# Designing a minibinder against FlbD

The target was the flagellar protein FlbD from Bacillota.

Target sequence: MIALTDVSGREFYLNCELIYRIDRSFDTIITLTDGKTLRVIEKETEIVEKVISYKRKIHSGFSEGEK

Starting minibinder: SSPAEEERRRLQYALLRIVLMVDVARAAAKAGDEARIERLFADMRAILERNRPSMSPEDYAIEVEFIRSSYRNVIAVLRQ

The two are predicted to dock like this:
């Protein structure tokens, strides 16, 4: 899960496996694999960095921490 | 956006693709599909090498080690 902020300032967590596409407008628009859209304040590059950091953690710690 | 920003974005998406391909490789290992694992890791290495000119030597070394470590972990899944 990655932490994101909607346009009203409310924090939420997204399963980054559901991200299909990220587009720029005034805000950032995330299209999910089911076609639903989310509007967030984070920039595209920030979201991608959160996904990379999350994926690196689970690839390293997931095999160790899985019980 | 500037050419430097486009280069950073291209590199960032290449790194994203690599971490996502490790997810696919773990699934292939659970399915016993060694040939798919080998193709995925060959492709990951190719992606990294195409993007090497955009990386510091330190960042390149980090990515090389990430791919090597991921391969060892994926193969361990296949062999269990």

The structures and binding effects described here, however plausible, were computed rather than measured.

## The middle of binder helix 1

Round 1 tried L16V, at a leucine that rested against the target's hydrophobic V48, V51 and I52. The modelled interaction got weaker, and the starting design was kept. The variant could not be placed reliably on the target, but valine, being shorter and less suited to a helix, probably filled this patch less well.

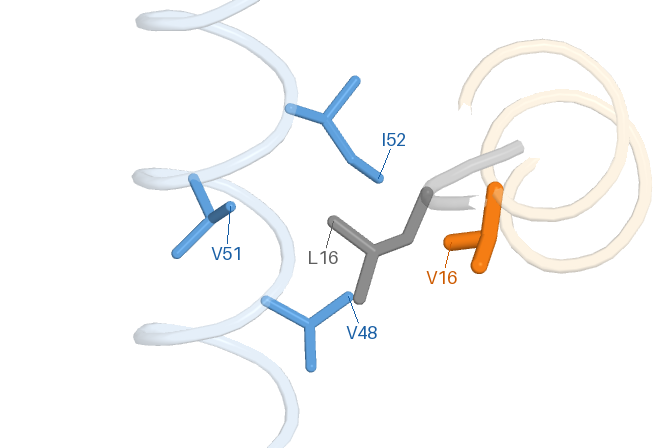
L16V beside target V48, V51 and I52, with the old side chain in gray, the new one in orange and target residues in blue. These views use one predicted model apiece and draw its polar contacts as dashes; a bond that most other predictions lack is treated as absent in the text.

Round 2 combined L15F+V19A. Binder L15 only grazed target I52 and R56, while V19 lay against target K55 and made a backbone hydrogen bond to H59. The pair was predicted to impair binding and was dropped. No dependable binding geometry emerged, so either added bulk at 15 or lost contact at 19 could have been responsible.

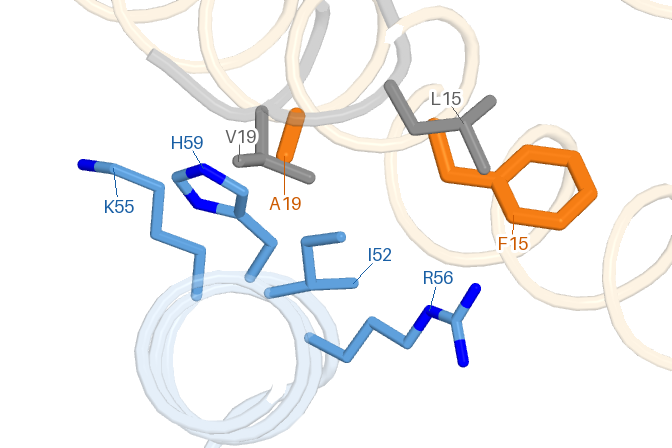
L15F+V19A with target I52, K55, R56 and H59.

In round 3, L16F put an aromatic ring in place of the leucine touching target V48, V51 and I52. The modelled interface deteriorated, leaving the binder's placement uncertain. With both a smaller and a larger hydrophobic residue faring worse, this patch seemed to select for shape, and leucine stayed.

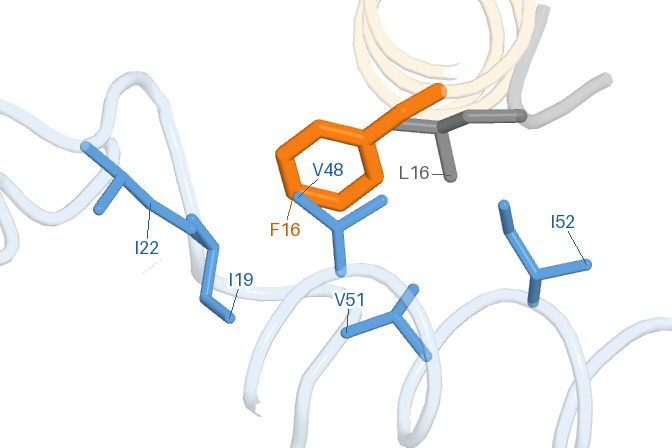
L16F among target I19, I22, V48, V51 and I52.

## Around target K55, R56 and H59

Round 4 made F66E on binder helix 3, where the phenylalanine leaned on target R56 and H59. The modelled interface improved, making this the best design so far. The glutamate kept contact with R56, though without a salt bridge, and binder V19 gained contact with target I52 while losing its backbone hydrogen bond to H59. A flexible, polar side chain may have suited the arginine's surroundings better than a bulky ring.

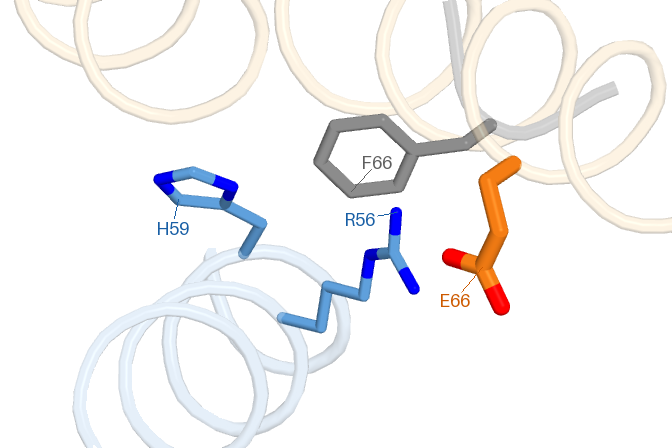
F66E next to target R56 and H59.

Round 5 added R26F on helix 1, replacing an arginine that had no lasting contact with the target. This was predicted to improve binding and was carried forward. The new ring lay against target H59 and F62, so the gain plausibly came from giving those two aromatic side chains a surface to settle on.

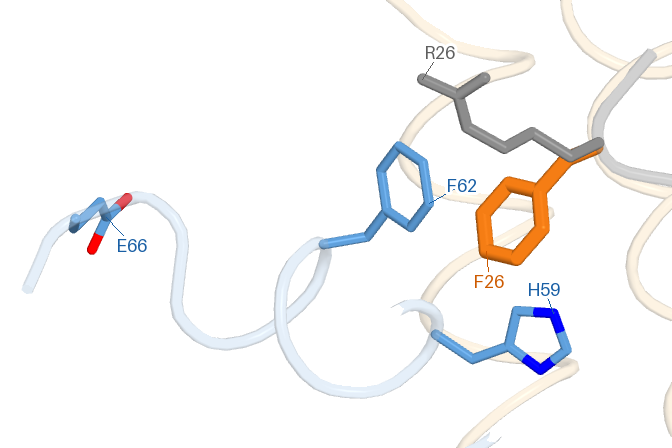
R26F with the target's H59, F62 and E66.

Round 6 paired V19A+D23S. Binder V19 by then touched target I52, K55 and R56. Binder D23 sat against target K55 in a salt bridge and hydrogen-bonded to H59, although it was also near the like-charged E17. The modelled interaction became much weaker, and neither mutation was kept. There was no trustworthy model of the complex, but shortening two side chains one helical turn apart probably removed much of the support for K55.

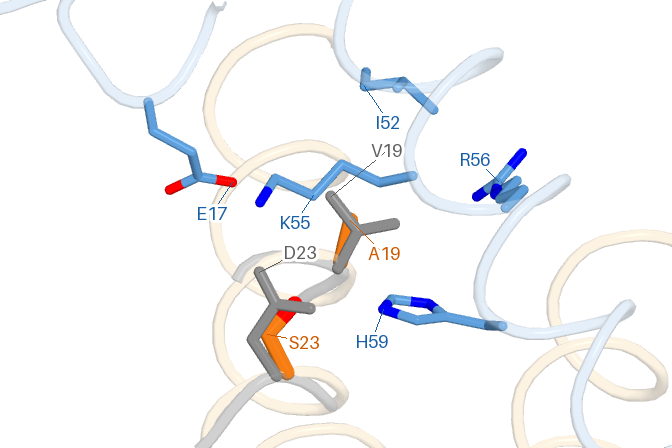
V19A+D23S laid onto the earlier design's pose, with target E17, I52, K55, R56 and H59.

Round 7 tested L20N, at a helix 1 leucine that only brushed target K55. The modelled interaction got stronger, and the variant became the best design so far. The asparagine hydrogen-bonded to K55, while binder D23 lost its close packing with that lysine but kept the salt bridge. An amide oxygen can accept a hydrogen bond from lysine's charged tip, which likely made it more useful than a loosely placed hydrocarbon.

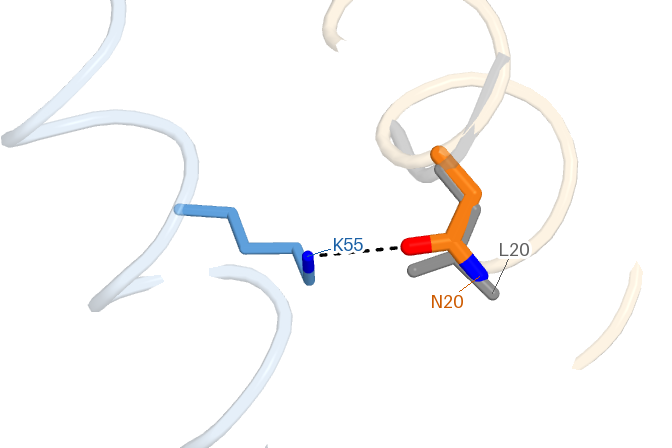
L20N beside target K55.

## The salt bridges and their neighbours

Round 8 introduced R9Y+E63Y. Binder R9, on helix 1, touched target E44 and formed a salt bridge with it, and binder E63, on helix 3, formed another with target R56. The modelled interface deteriorated sharply, so both original residues stayed. The variant had no well-defined position on the target. Tyrosine is neutral and could replace neither charge pair, which probably explained the loss, though the share of each mutation was unknown.

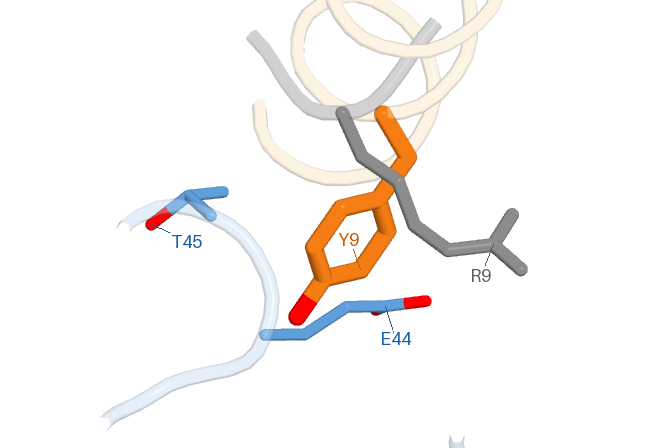
R9Y laid onto the earlier design's pose, near target E44 and T45.

Round 9 brought D23N+V77F. Binder D23 had its salt bridge to target K55 and hydrogen bond to H59, while V77 on helix 3 scarcely reached target F62. Together they were predicted to impair binding and were set aside. N23 still touched and hydrogen-bonded to H59 but lacked the salt bridge, F77 met target K67, and binder V19 lost target I52. Losing the charge pair may have outweighed any relief of repulsion from target E17, although V77F could also have contributed.

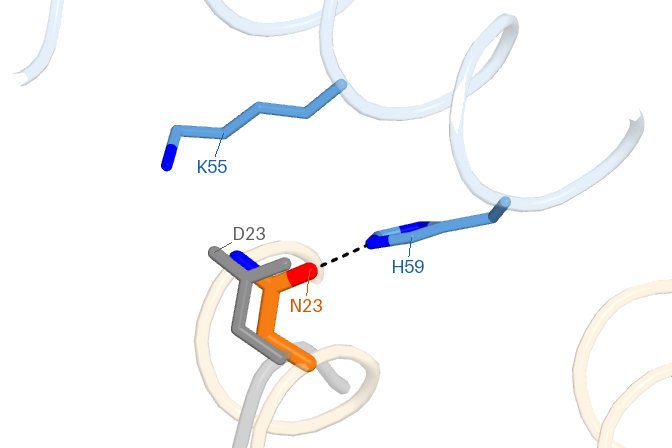
D23N with target K55 and H59.

In round 10, L15V+D23L changed a leucine at the fringe of target I52 and the same aspartate linking target K55 and H59. The modelled interaction weakened, and the pair was discarded. V15 settled against I52, and L23 spread across target K55, I58, H59 and F62.

Nearby, binder L16 traded target V48 for K55, V19 traded target I52 for contact and a backbone hydrogen bond with H59, and binder N73 lost its hydrogen bond to the H59 backbone. The broader nonpolar contact apparently did not make up for the lost polar bonds and shifted packing, but neither mutation was tested alone.

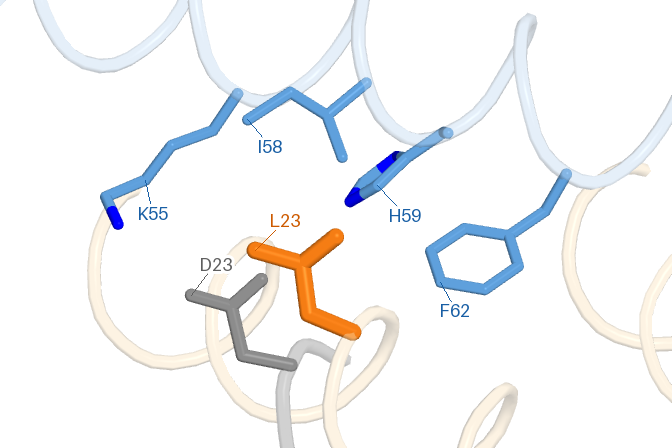
D23L among target K55, I58, H59 and F62.

Round 11 tried N20Y+V22H on helix 1, where N20 hydrogen-bonded to target K55 and V22 rested on target H59. Predicted binding was greatly impaired, and the best design so far was unchanged. Y20 lay against K55 without the hydrogen bond, while H22 kept contact with H59 and added a hydrogen bond to it. Replacing a small lysine partner with a large ring was one plausible cost, but this round could not separate the two mutations.

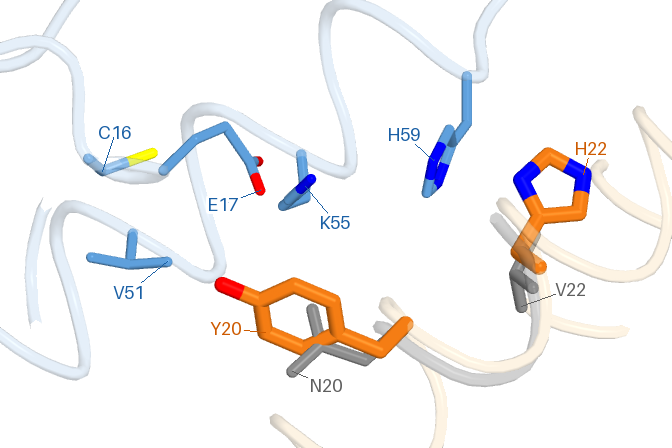
N20Y+V22H with target C16, E17, V51, K55 and H59.

## The two ends of the interface

Round 12 made Y13T, at a helix 1 tyrosine that covered target E44 and V48 and hydrogen-bonded to E44. The modelled interface deteriorated, so tyrosine was retained. Threonine made no consistent contact, and binder R9 also lost its packing against E44. Although threonine has a hydroxyl too, it was presumably too short to bring it within reach.

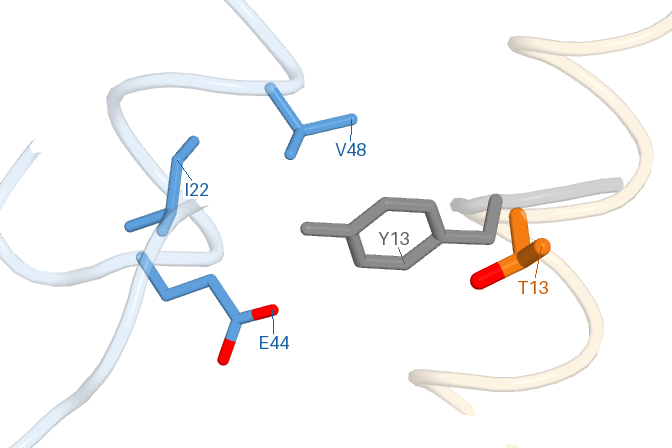
Y13T near target I22, E44 and V48.

At the opposite end, round 13 tested N73H on helix 3. The asparagine hydrogen-bonded to the backbone of target H59 and to S63, which it also lay against. Predicted binding was about the same, and the mutation was not adopted. Histidine gave up both hydrogen bonds but touched target S60 and S63, perhaps a roughly even exchange.

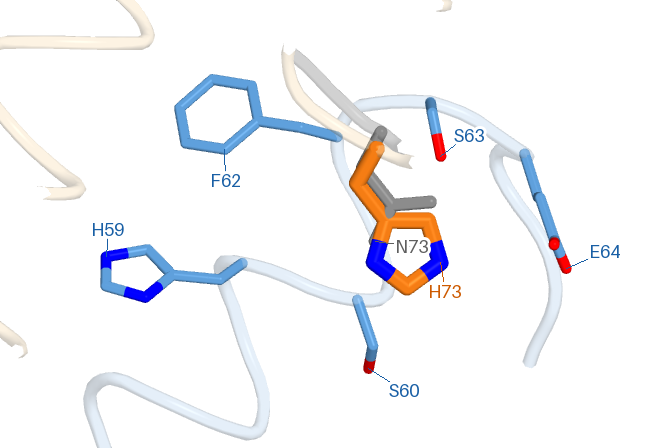
N73H with target H59, S60, F62, S63 and E64.

Round 14 combined Q12L+E66Q. Binder Q12, on helix 1, had only glancing contacts with target T45, V48, E49 and I52, and binder E66 lay along target R56. The modelled interaction grew stronger, and both mutations entered the best design so far. L12 fitted against T45 and E49, while Q66 kept the R56 contact. Leucine may have covered the nonpolar parts of those side chains better, though the gain could not be assigned to either mutation. Position 66 appeared not to require a negative charge.

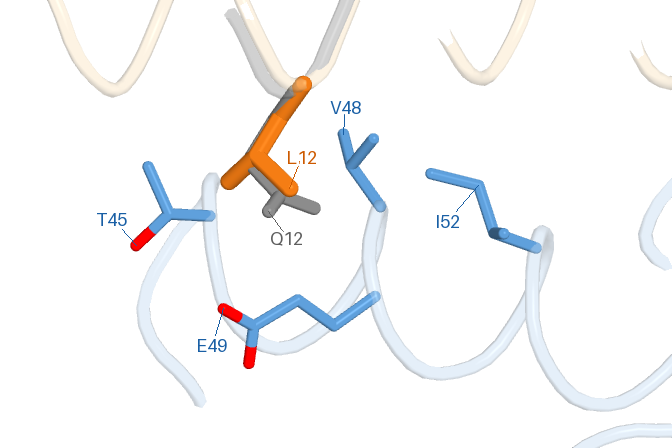
Q12L beside target T45, V48, E49 and I52.

## Binder helix 3 opposite target R56 and H59

In round 15, E63V replaced the glutamate that formed a salt bridge with target R56. The modelled interaction got far weaker, and glutamate stayed. No reliable bound arrangement was found. Because this mutation came alone, it pointed more directly than round 8 to the importance of position 63, most likely through that charge pair.

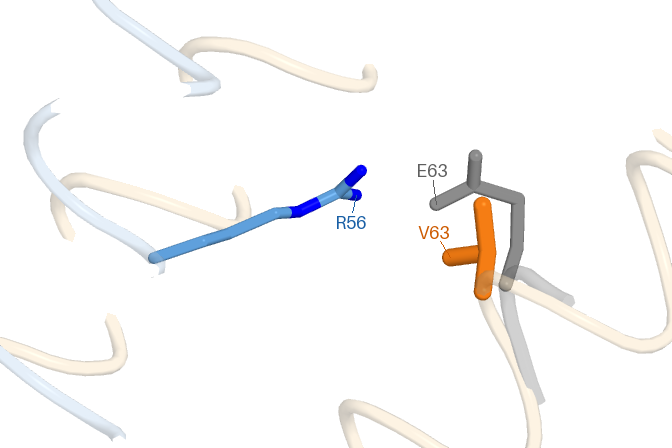
E63V laid onto the earlier design's pose, with target R56.

Round 16 tried S70D, at a serine with no persistent target contact. The modelled interface was essentially unchanged, and serine was kept. The aspartate only skimmed target H59, probably too marginal a contact for the new charge to matter.

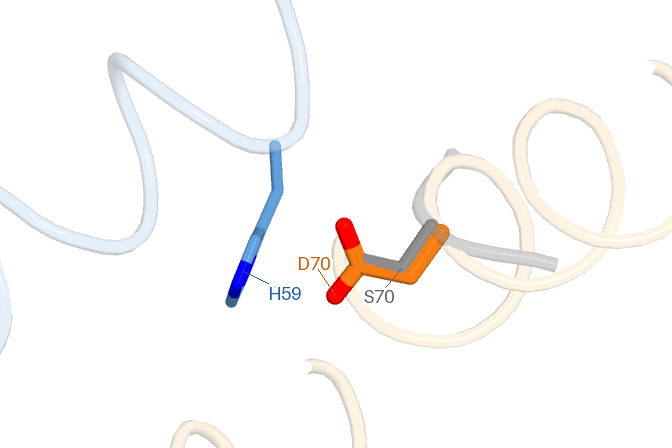
S70D near target H59.

## Along binder helix 1

Round 17 made Y13R, at the tyrosine that hydrogen-bonded to target E44 and lay over E44 and V48. This was predicted to impair binding and was not kept. Despite the nearby glutamate, arginine found no stable partner, and binder R9 shifted its packing from target E44 to T45. Taken with Y13T, this suggested that the site favored tyrosine's combination of a broad ring and a far-reaching hydroxyl.

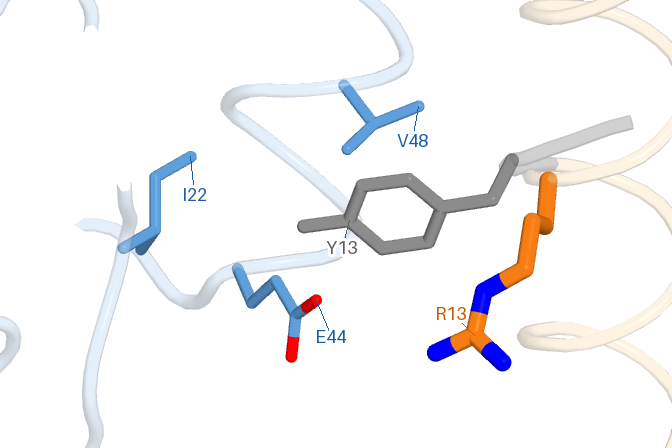
Y13R with target I22, E44 and V48.

Round 18 tested V22H alone, at the valine resting on target H59. The modelled interaction weakened, so valine remained. Histidine kept the contact and added a hydrogen bond to H59, so the contacts did not explain the result. The loss was smaller than in round 11, hinting that N20Y had carried its own cost, although the parent designs differed.

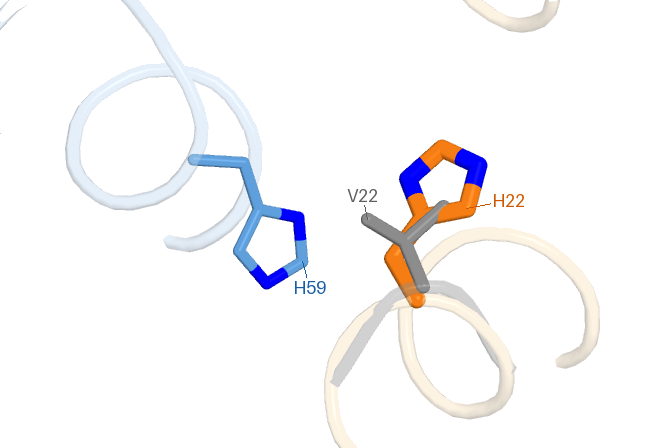
V22H beside target H59.

Round 19 introduced R8K, at an arginine that formed a salt bridge with target E49. The modelled interaction held about steady, and arginine was left in place. Lysine made the same salt bridge, suggesting that the positive charge mattered more than which side chain supplied it.

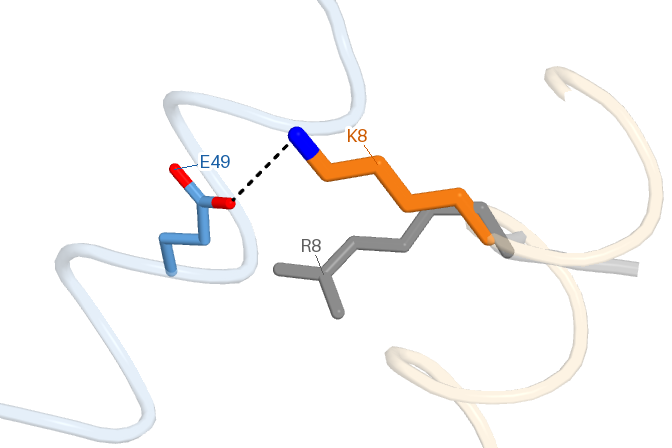
R8K next to target E49.

## What FlbD wants from a binder

The best design overall came from round 14 and carried Q12L+L20N+R26F+F66Q relative to the start. Its modelled interaction was far stronger than the starting design's, and its interface was predicted with confidence.

Final sequence: SSPAEEERRRLLYALLRIVNMVDVAFAAAKAGDEARIERLFADMRAILERNRPSMSPEDYAIEVEQIRSSYRNVIAVLRQ

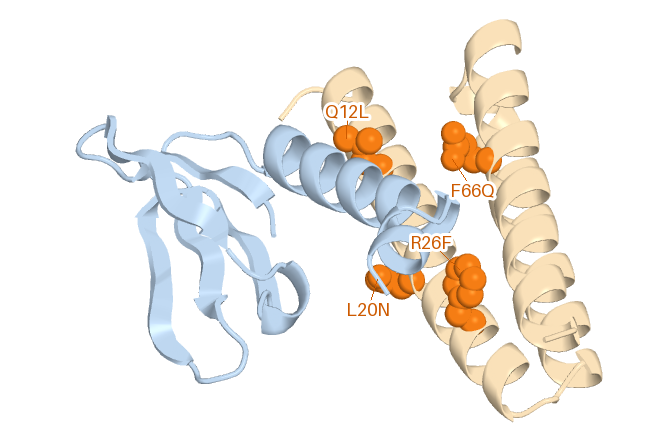
The whole final complex, with the target in pale blue, the binder in pale orange and side chains that differ from the start as orange spheres.

The predictions favored a row of fitted hydrophobic side chains along binder helix 1: L12 against target T45 and E49, L16 against V48, V51 and I52, V19 against I52 and K55, and V22 and F26 against H59. Leucine was preferred at 16 over both valine and phenylalanine, and tyrosine was preferred at 13, where it both covered target V48 and hydrogen-bonded to E44.

Around that row, they favored complementary partners for the target's charges. Positive residues at binder 8 and 9 met target E49 and E44, the small polar N20 and acidic D23 met target K55, and E63 met target R56. Helix 3 also did better with a flexible polar residue at 66, while its N73 hydrogen-bonded to the target's H59 backbone. Binder positions 8, 70 and 73 each tolerated the one substitution tried.

The predictions argued most clearly against losing the acid at binder 63. They also disfavored resizing L16, replacing Y13 and putting histidine at 22. Every variant that removed D23 or shrank V19 fared worse, though always alongside a second mutation. Extra contacts alone were a poor guide to predicted binding, especially when they came at the expense of an existing salt bridge.